# Side-chain substitutions in a minibinder against dihydrofolate reductase

The target is a bacterial dihydrofolate reductase.

Target sequence: MTIISLIAALDEKRGIGKNNQLLCHLPADLKHFKNITMGKPIIMGRKTFESIGKPLPGRQNIVLSKKMTSTPEVEVFPSLEEALAYTDQKEEIMIIGGANVFSAALPKAQRMYLTYIHHQFDADVFFPDFDMNEWESEKDNFYARDEKNLFDLTFRNLRRKK

Starting minibinder: GKTVDEVIEELKKLKEESEDPKEKELIENIILTVEMTAVAKKWLPMVVLGVRADIEHVSPDLKRILRELVKASGVTSEAAKELLELAQ

Predicted starting complex, target first:
């Protein structure tokens, strides 16, 4: 059974972006993101793909769009359902954004890898609200801010309760 | 001249050759930043922040590669100028 997982970095109010950009640059979170997603299919919306600007190496890049054309490096599907069906033989698939894709995927997801940024930004795009009572938290991993990571982070892995 | 992707390959080689753990970590963070952000105007300020924080660990070889990175980016912003200054 393929595991559908969400991965996102959230501020204190579940903000994930502003003006089609990440809220801040956090190398520790980028390394965590790479470690979790490497070797797995990643599914994203068109705006998220355009924000990244190129396929992420070492991962099967899947973009949801009704207008984009597939290339050898980027597979395009018009809907989340078709992308999920295409990848249903994989062990785990990673939903990496944006907000609309997270909202569509959340009801189907079994895992979430959330980075909590200990700060509130002026965000205009938010991760969907979810009921923490439906999720079991594994051990949290705290990362103290430093010269290169300007805010404290908590890496939290959630698994949906049966 | 070199492309950003060609400079990234040079960074990977230097990371493997470096004996300074702080330099290896800095190089890894630069690679991740550039890979996650295609627009040079966005990743150059992030690279500056990391290089400035660890300037004591930036070898002469890394300085040369950072100058190549700015050239490959094609950007002449304030961040590009600052990175060149740090890489002297």
């Amino acid at each position: 059974m393929t595991i559908i997982s969400l991965i996102a970095a959230l501020d204190e109010k579940r903000g994930i972006g502003k003006n089609n950009q990440l809220l801040c640059h956090l190398p520790a979170d980028l390394k965590h993101f790479k470690n979790i997603t490497m070797g797995k299919p990643i599914i994203m919306g068109r705006k998220t793909f355009e924000s990244i600007g190129k396929p992420l190496p070492g991962r099967q890049n899947i973009v949801l769009s009704k207008k984009m054309t597939s290339t050898p490096e980027v597979e395009v599907f018009p809907s989340l359902e078709e992308a999920l069906a295409y990848t249903d033989q994989k062990e785990e698939i990673m939903i990496i954004g944006g907000a609309n894709v997270f909202s569509a995927a959340l009801p189907k997801a079994q895992r979430m890898y959330l980075t909590y940024i200990h700060h509130q930004f002026d965000a205009d795009v938010f991760f969907p609200d979810f009921d923490m009572n439906e999720w079991e938290s594994e051990k949290d991993n705290f990362y103290a801010r430093d010269e290169k990571n300007l805010f404290d982070l908590t890496f939290r892995n959630l698994r949906r309760k049966k | 001249g070199k492309t950003v992707d060609e400079v990234i390959e040079e960074l990977k080689k230097l990371k493997e050759e470096s004996e300074d753990p702080k330099e290896k970590e800095l190089i890894e963070n630069i690679i991740l930043t550039v890979e996650m952000t295609a627009v040079a105007k966005k990743w150059l300020p992030m690279v500056v922040l990391g290089v400035r924080a660890d300037i004591e660990h930036v070898s002469p070889d890394l300085k040369r590669i950072l100058r190549e990175l700015v050239k490959a980016s094609g950007v002449t912003s304030e961040a590009a100028k600052e990175l060149l200054e740090l890489a002297q």

All structures and binding outcomes here are computed, and none comes from a laboratory measurement.

## 1. Glutamate 35 to glycine

The first design changes glutamate 35 to glycine in the binder's second helix. The starting sequence, our initial baseline, has no reliably modelled position on the target, so Glu35 has no assignable contacts. Computed binding goes down. The variant cannot be placed either, though glycine's flexibility may destabilize the helix.

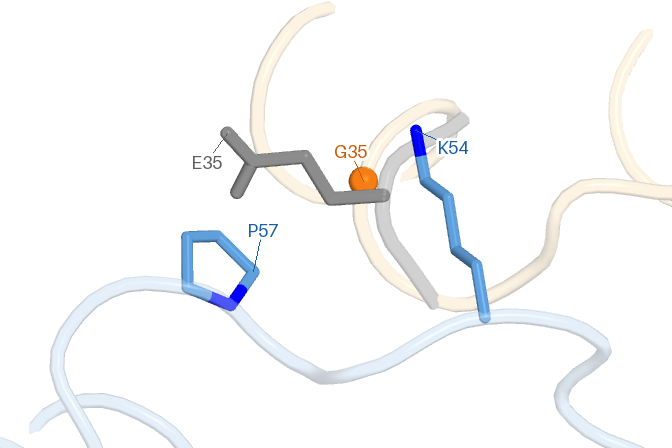
Glutamate 35 to glycine, with the old side chain in gray, the new residue in orange, and target Lys54 and Pro57 in blue. Throughout, dashed lines are the polar contacts of just the one model drawn; the text counts only contacts that most of the models share.

## 2. Alanine 38 to valine

Again from the start, this design changes alanine 38 to valine, at a binder loop position with no known partners. It scores below the baseline. The docking stays uncertain, so contacts offer no explanation.

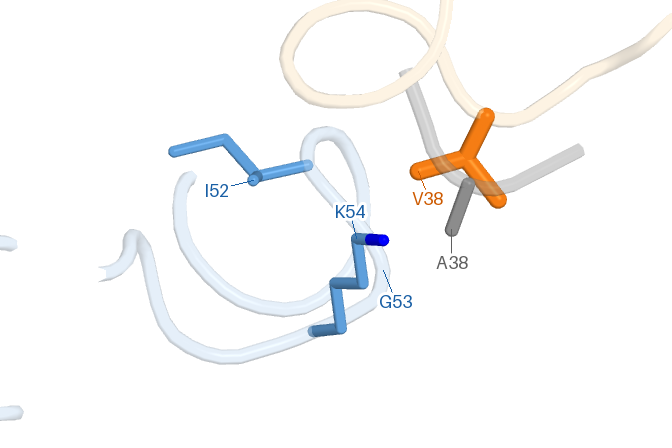
Alanine 38 to valine, with target Ile52, Gly53 and Lys54.

## 3. Alanine 38 to phenylalanine and leucine 49 to tyrosine

Here the loop substitution alanine 38 to phenylalanine accompanies leucine 49 to tyrosine in the binder's third helix. Neither original residue has dependable contacts. The pair underperforms the start in silico. No convincing complex emerges, and neither aromatic residue can be blamed individually.

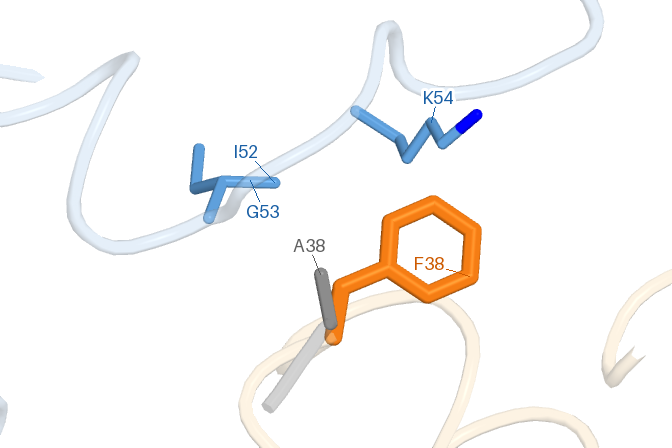
Alanine 38 to phenylalanine, with target Ile52, Gly53 and Lys54.

## 4. Glycine 50 to tryptophan

Changing glycine 50 to tryptophan alters a third-helix position that has no side chain or assignable contacts. Computed binding goes up sharply, and this design becomes the baseline. Trp50 rests against target Pro27 and Lys148 and hydrogen bonds to the Lys148 backbone. The broad indole ring probably anchors the binder against the proline ring and lysine's hydrocarbon stem. Replacing glycine may also steady the helix.

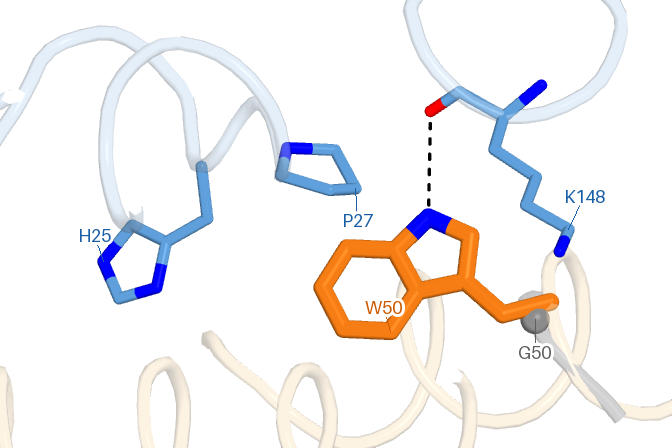
Glycine 50 to tryptophan, with target His25, Pro27 and Lys148.

## 5. Methionine 46 to tyrosine

One helical turn away, binder Met46 only grazes target His25, Lys148 and Leu150. Changing methionine 46 to tyrosine gives a better predicted binder, and the substitution joins Trp50 in the baseline. Tyr46 lies against target Cys24 and His25, with a hydrogen bond to the His25 backbone. A rigid ring likely covers this loop better than flexible methionine does.

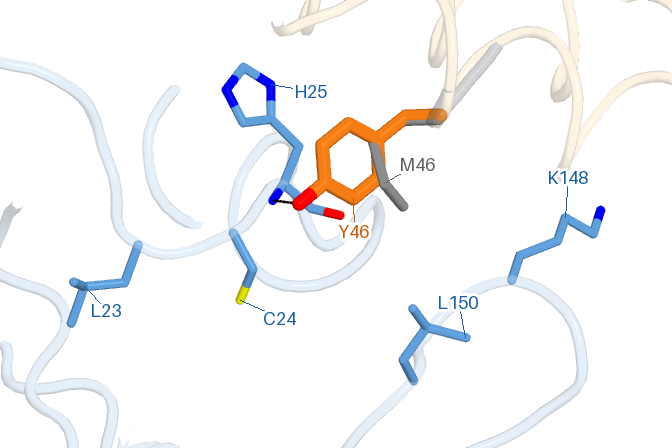
Methionine 46 to tyrosine, with target Leu23, Cys24, His25, Lys148 and Leu150.

## 6. Leucine 49 to asparagine

Binder Leu49 makes a hydrophobic contact with target Leu150. Changing leucine 49 to asparagine is predicted to weaken binding severely. Asn49 finds no lasting partner, and contacts shift elsewhere: binder Glu28 trades target Lys34 for Lys31, while binder Asp5 loses its salt bridge to target Lys54. A polar amide seems a poor match for the target's leucine.

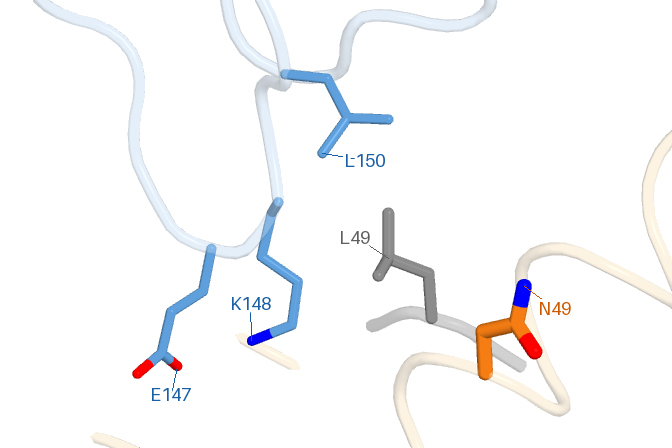
Leucine 49 to asparagine, with target Glu147, Lys148 and Leu150.

## 7. Alanine 53 to leucine

Further along the third helix, binder Ala53 touches target Lys148. Changing alanine 53 to leucine leaves computed binding about the same, so alanine stays. Leu53 reaches target Glu147 as well as Lys148, but binder Trp50 loses its hydrogen bond to the Lys148 backbone. The gain and loss may cancel.

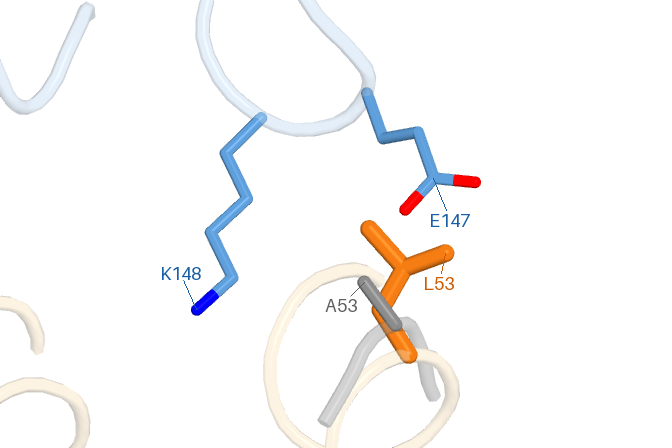
Alanine 53 to leucine, with target Glu147 and Lys148.

## 8. Aspartate 5 to proline

In the binder's first helix, Asp5 forms a salt bridge with target Lys54. The design changing aspartate 5 to proline scores below the baseline. Pro5 makes no consistent contact with the target. The cost could come from the missing charge pair, from proline's tendency to disturb helices, or from both.

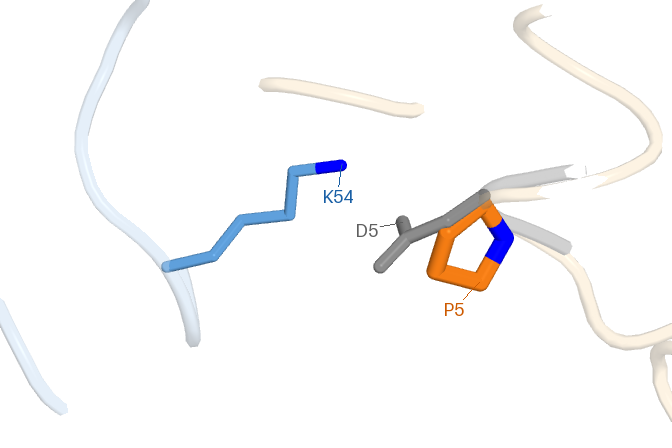
Aspartate 5 to proline, with target Lys54.

## 9. Alanine 53 to serine

Changing alanine 53 to serine adds a hydroxyl to the binder methyl group that meets target Lys148. The result is a much poorer predicted binder. Ser53 merely brushes target Glu147 and Lys148, and added contacts elsewhere do not compensate. Since leucine is tolerated here, nonpolar character or helix preference probably matters more than size.

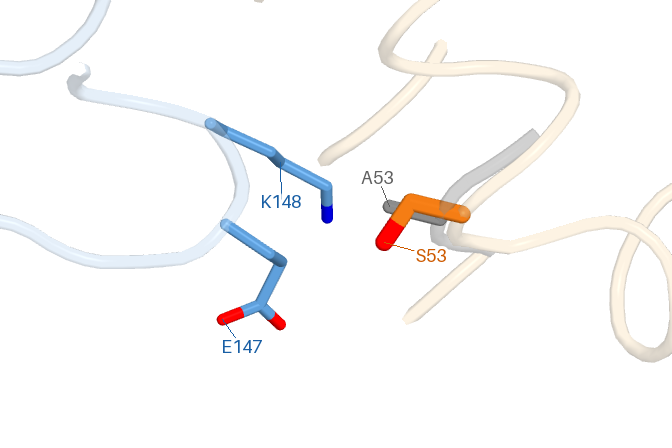
Alanine 53 to serine, with target Glu147 and Lys148.

## 10. Leucine 49 to isoleucine

This design changes leucine 49 to isoleucine, reshaping the binder side chain that touches target Leu150. It scores about level with the baseline and is not kept. Ile49 preserves that contact, although binder Tyr46 loses its hydrogen bond. Together with the asparagine result, this suggests that hydrophobicity counts for more than exact branching.

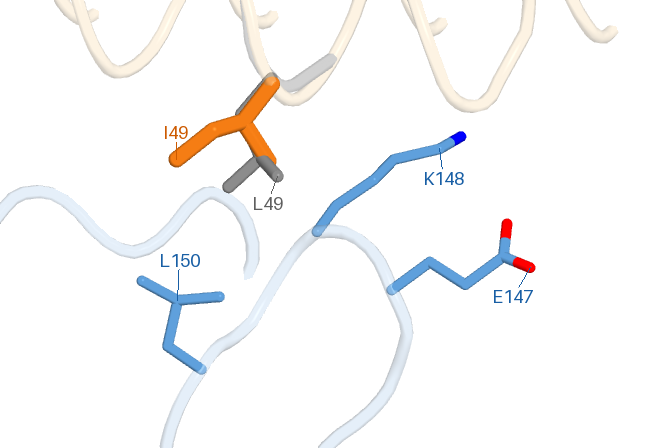
Leucine 49 to isoleucine, with target Glu147, Lys148 and Leu150.

## 11. Glutamate 35 to tryptophan and threonine 37 to tyrosine

In the baseline, binder Glu35 leans on target Pro57, and Thr37 in the following loop hydrogen bonds to target Gln21. This design combines glutamate 35 to tryptophan with threonine 37 to tyrosine. Computed binding goes down steeply, and the binder can no longer be placed reliably. The bulky rings may crowd the interface, but their effects cannot be separated.

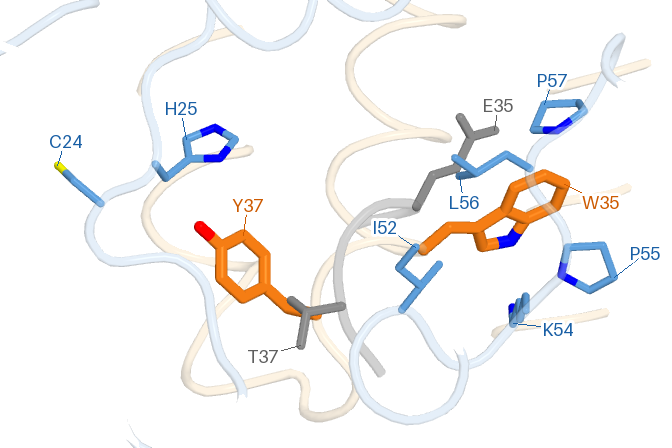
Glutamate 35 to tryptophan and threonine 37 to tyrosine, with target residues including His25, Ile52 and Pro57.

## 12. Asparagine 29 to aspartate

Binder Asn29, in the second helix, sits against target Pro27. Changing asparagine 29 to aspartate makes little difference in silico, and the baseline stands. Asp29 keeps the proline contact and adds salt bridges to target Lys31 and Lys148. Such pairs may earn little because the charges must give up favorable interactions with water.

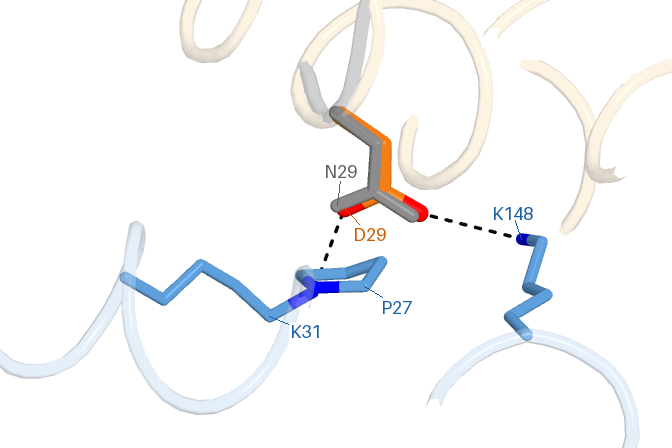
Asparagine 29 to aspartate, with target Pro27, Lys31 and Lys148.

## 13. Asparagine 29 to glutamate and threonine 33 to valine

This design pairs asparagine 29 to glutamate with threonine 33 to valine in the binder's second helix. Beforehand, Asn29 touches target Pro27 and Thr33 hydrogen bonds to target His25. The combination outperforms the baseline in silico, and both substitutions carry forward.

Glu29 contacts target Pro27 and Lys31 and forms salt bridges with Lys31 and Lys148. Val33 nestles against target His25 and Leu30. Meanwhile, binder Met36 exchanges target Leu56 for Leu30, and binder Tyr46 loses its hydrogen bond. Valine has a methyl in place of threonine's hydroxyl, which plausibly suits Leu30, but this design alone cannot assign credit.

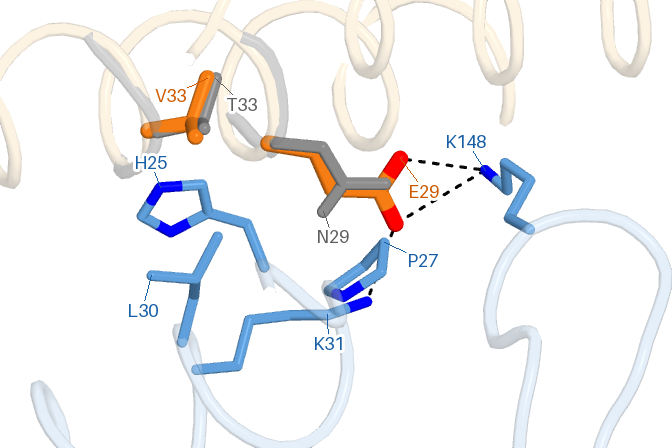
Asparagine 29 to glutamate and threonine 33 to valine, with target His25, Pro27, Leu30, Lys31 and Lys148.

## 14. Tryptophan 50 to glutamine

Binder Trp50 now spans target His25, Pro27 and Lys148 and hydrogen bonds to the Lys148 backbone. After changing tryptophan 50 to glutamine, the design scores far below the baseline. Gln50 retains only the Pro27 contact. With both glycine and glutamine faring poorly, the large ring's reach across separate target segments looks important.

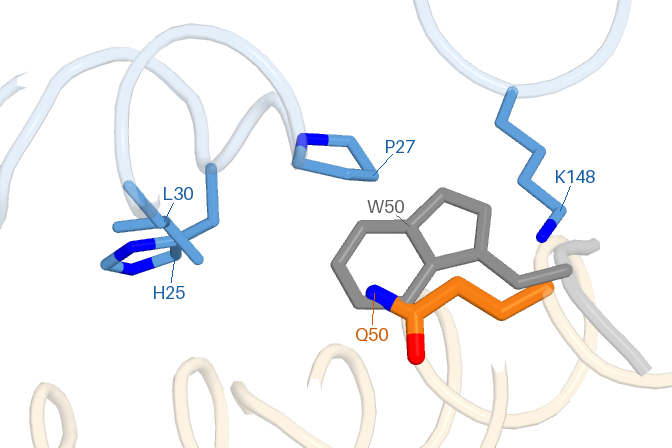
Tryptophan 50 to glutamine, with target His25, Pro27, Leu30 and Lys148.

## 15. Glutamate 29 to glutamine

Changing glutamate 29 to glutamine removes the binder charge that pairs with target Lys31 and Lys148. Predicted binding holds roughly steady, and Glu29 stays. Gln29 touches target Pro27 and Lys148 and hydrogen bonds to the latter, so the salt bridges at this position appear dispensable.

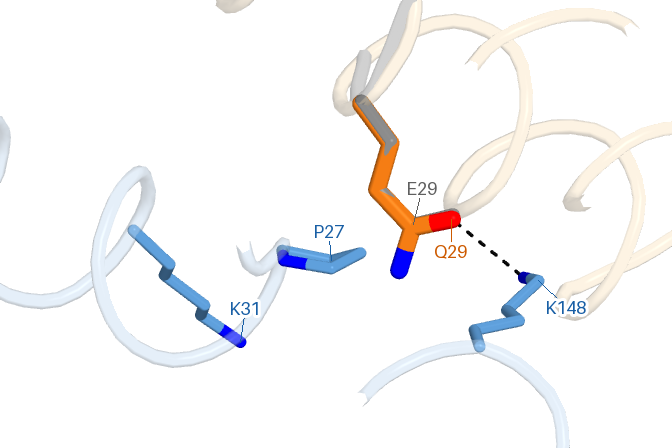
Glutamate 29 to glutamine, with target Pro27, Lys31 and Lys148.

## 16. Glutamate 29 to aspartate

Changing glutamate 29 to aspartate shortens the binder side chain that meets target Pro27, Lys31 and Lys148. Computed binding is essentially unchanged, so the baseline remains. Asp29 keeps the proline contact and the salt bridges. Aspartate brings no gain alongside Thr33 in design 12, yet matches the improved baseline alongside Val33, which points to valine as the likely source of design 13's advantage.

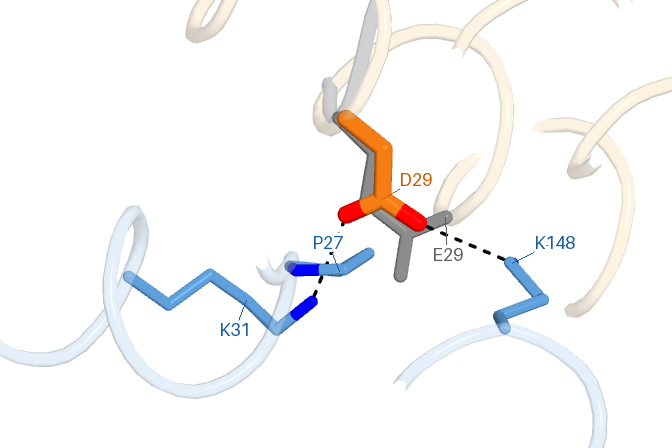
Glutamate 29 to aspartate, with target Pro27, Lys31 and Lys148.

## 17. Threonine 37 to glutamine

Binder Thr37 hydrogen bonds to target Gln21 and touches His25. Changing threonine 37 to glutamine yields a comparable predicted binder, which is not adopted. Gln37 keeps the hydrogen bond without the histidine contact, suggesting that either polar side chain can serve in this loop.

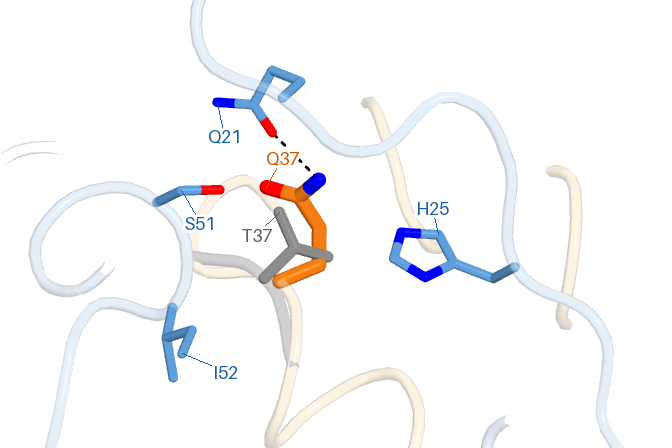
Threonine 37 to glutamine, with target Gln21, His25, Ser51 and Ile52.

## 18. Valine 33 to leucine

Binder Val33 contacts target His25 and Leu30. The design changing valine 33 to leucine roughly ties the baseline in silico, so valine stays. Leu33 keeps His25 but loses Leu30, while binder Met36 regains target Leu56 and binder Tyr46 recovers its hydrogen bond. These adjustments may offset one another.

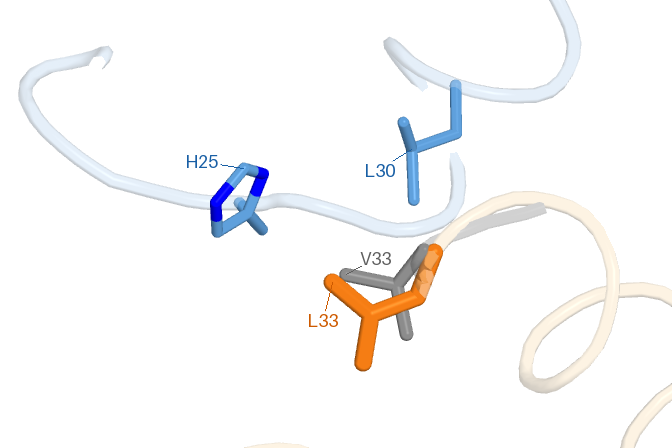
Valine 33 to leucine, with target His25 and Leu30.

## What the predictions favor

The best design overall is design 13, a far better predicted binder than the start, with a confidently modelled interface. It carries asparagine 29 to glutamate, threonine 33 to valine, methionine 46 to tyrosine and glycine 50 to tryptophan.

Final sequence: GKTVDEVIEELKKLKEESEDPKEKELIEEIILVVEMTAVAKKWLPYVVLWVRADIEHVSPDLKRILRELVKASGVTSEAAKELLELAQ

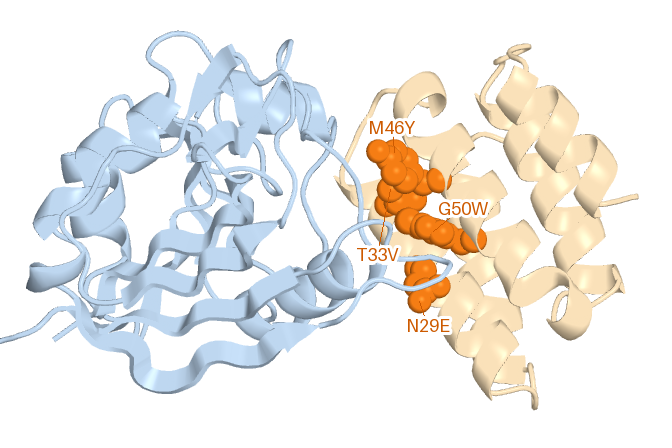
The final complex, with the target in pale blue, the binder in pale orange, and side chains that differ from the start as orange spheres.

Above all, the predictions favor tryptophan at binder position 50, spanning target His25, Pro27 and Lys148. The same helix benefits from tyrosine at 46 against target Cys24 and His25, leucine or isoleucine at 49 against target Leu150, and nonpolar alanine or leucine at 53 beside target Lys148.

On the binder's second helix, they favor valine or leucine at 33. Binder Leu32 and Met36 extend the hydrophobic surface around target Leu30, though neither is varied here. Position 29 accepts glutamate, aspartate or glutamine, and loop position 37 accepts threonine or glutamine as a partner for target Gln21.

The changes to avoid are small polar residues at binder positions 49 and 53, loss of the ring at 50, proline in place of Asp5, and paired bulky aromatics at 35 and 37. Glycine at 35, valine at 38, and Phe38 with Tyr49 are also disfavored, though only assessed in the starting sequence. Overall, predicted binding to this target responds more to well-placed aromatic and aliphatic side chains than to extra salt bridges.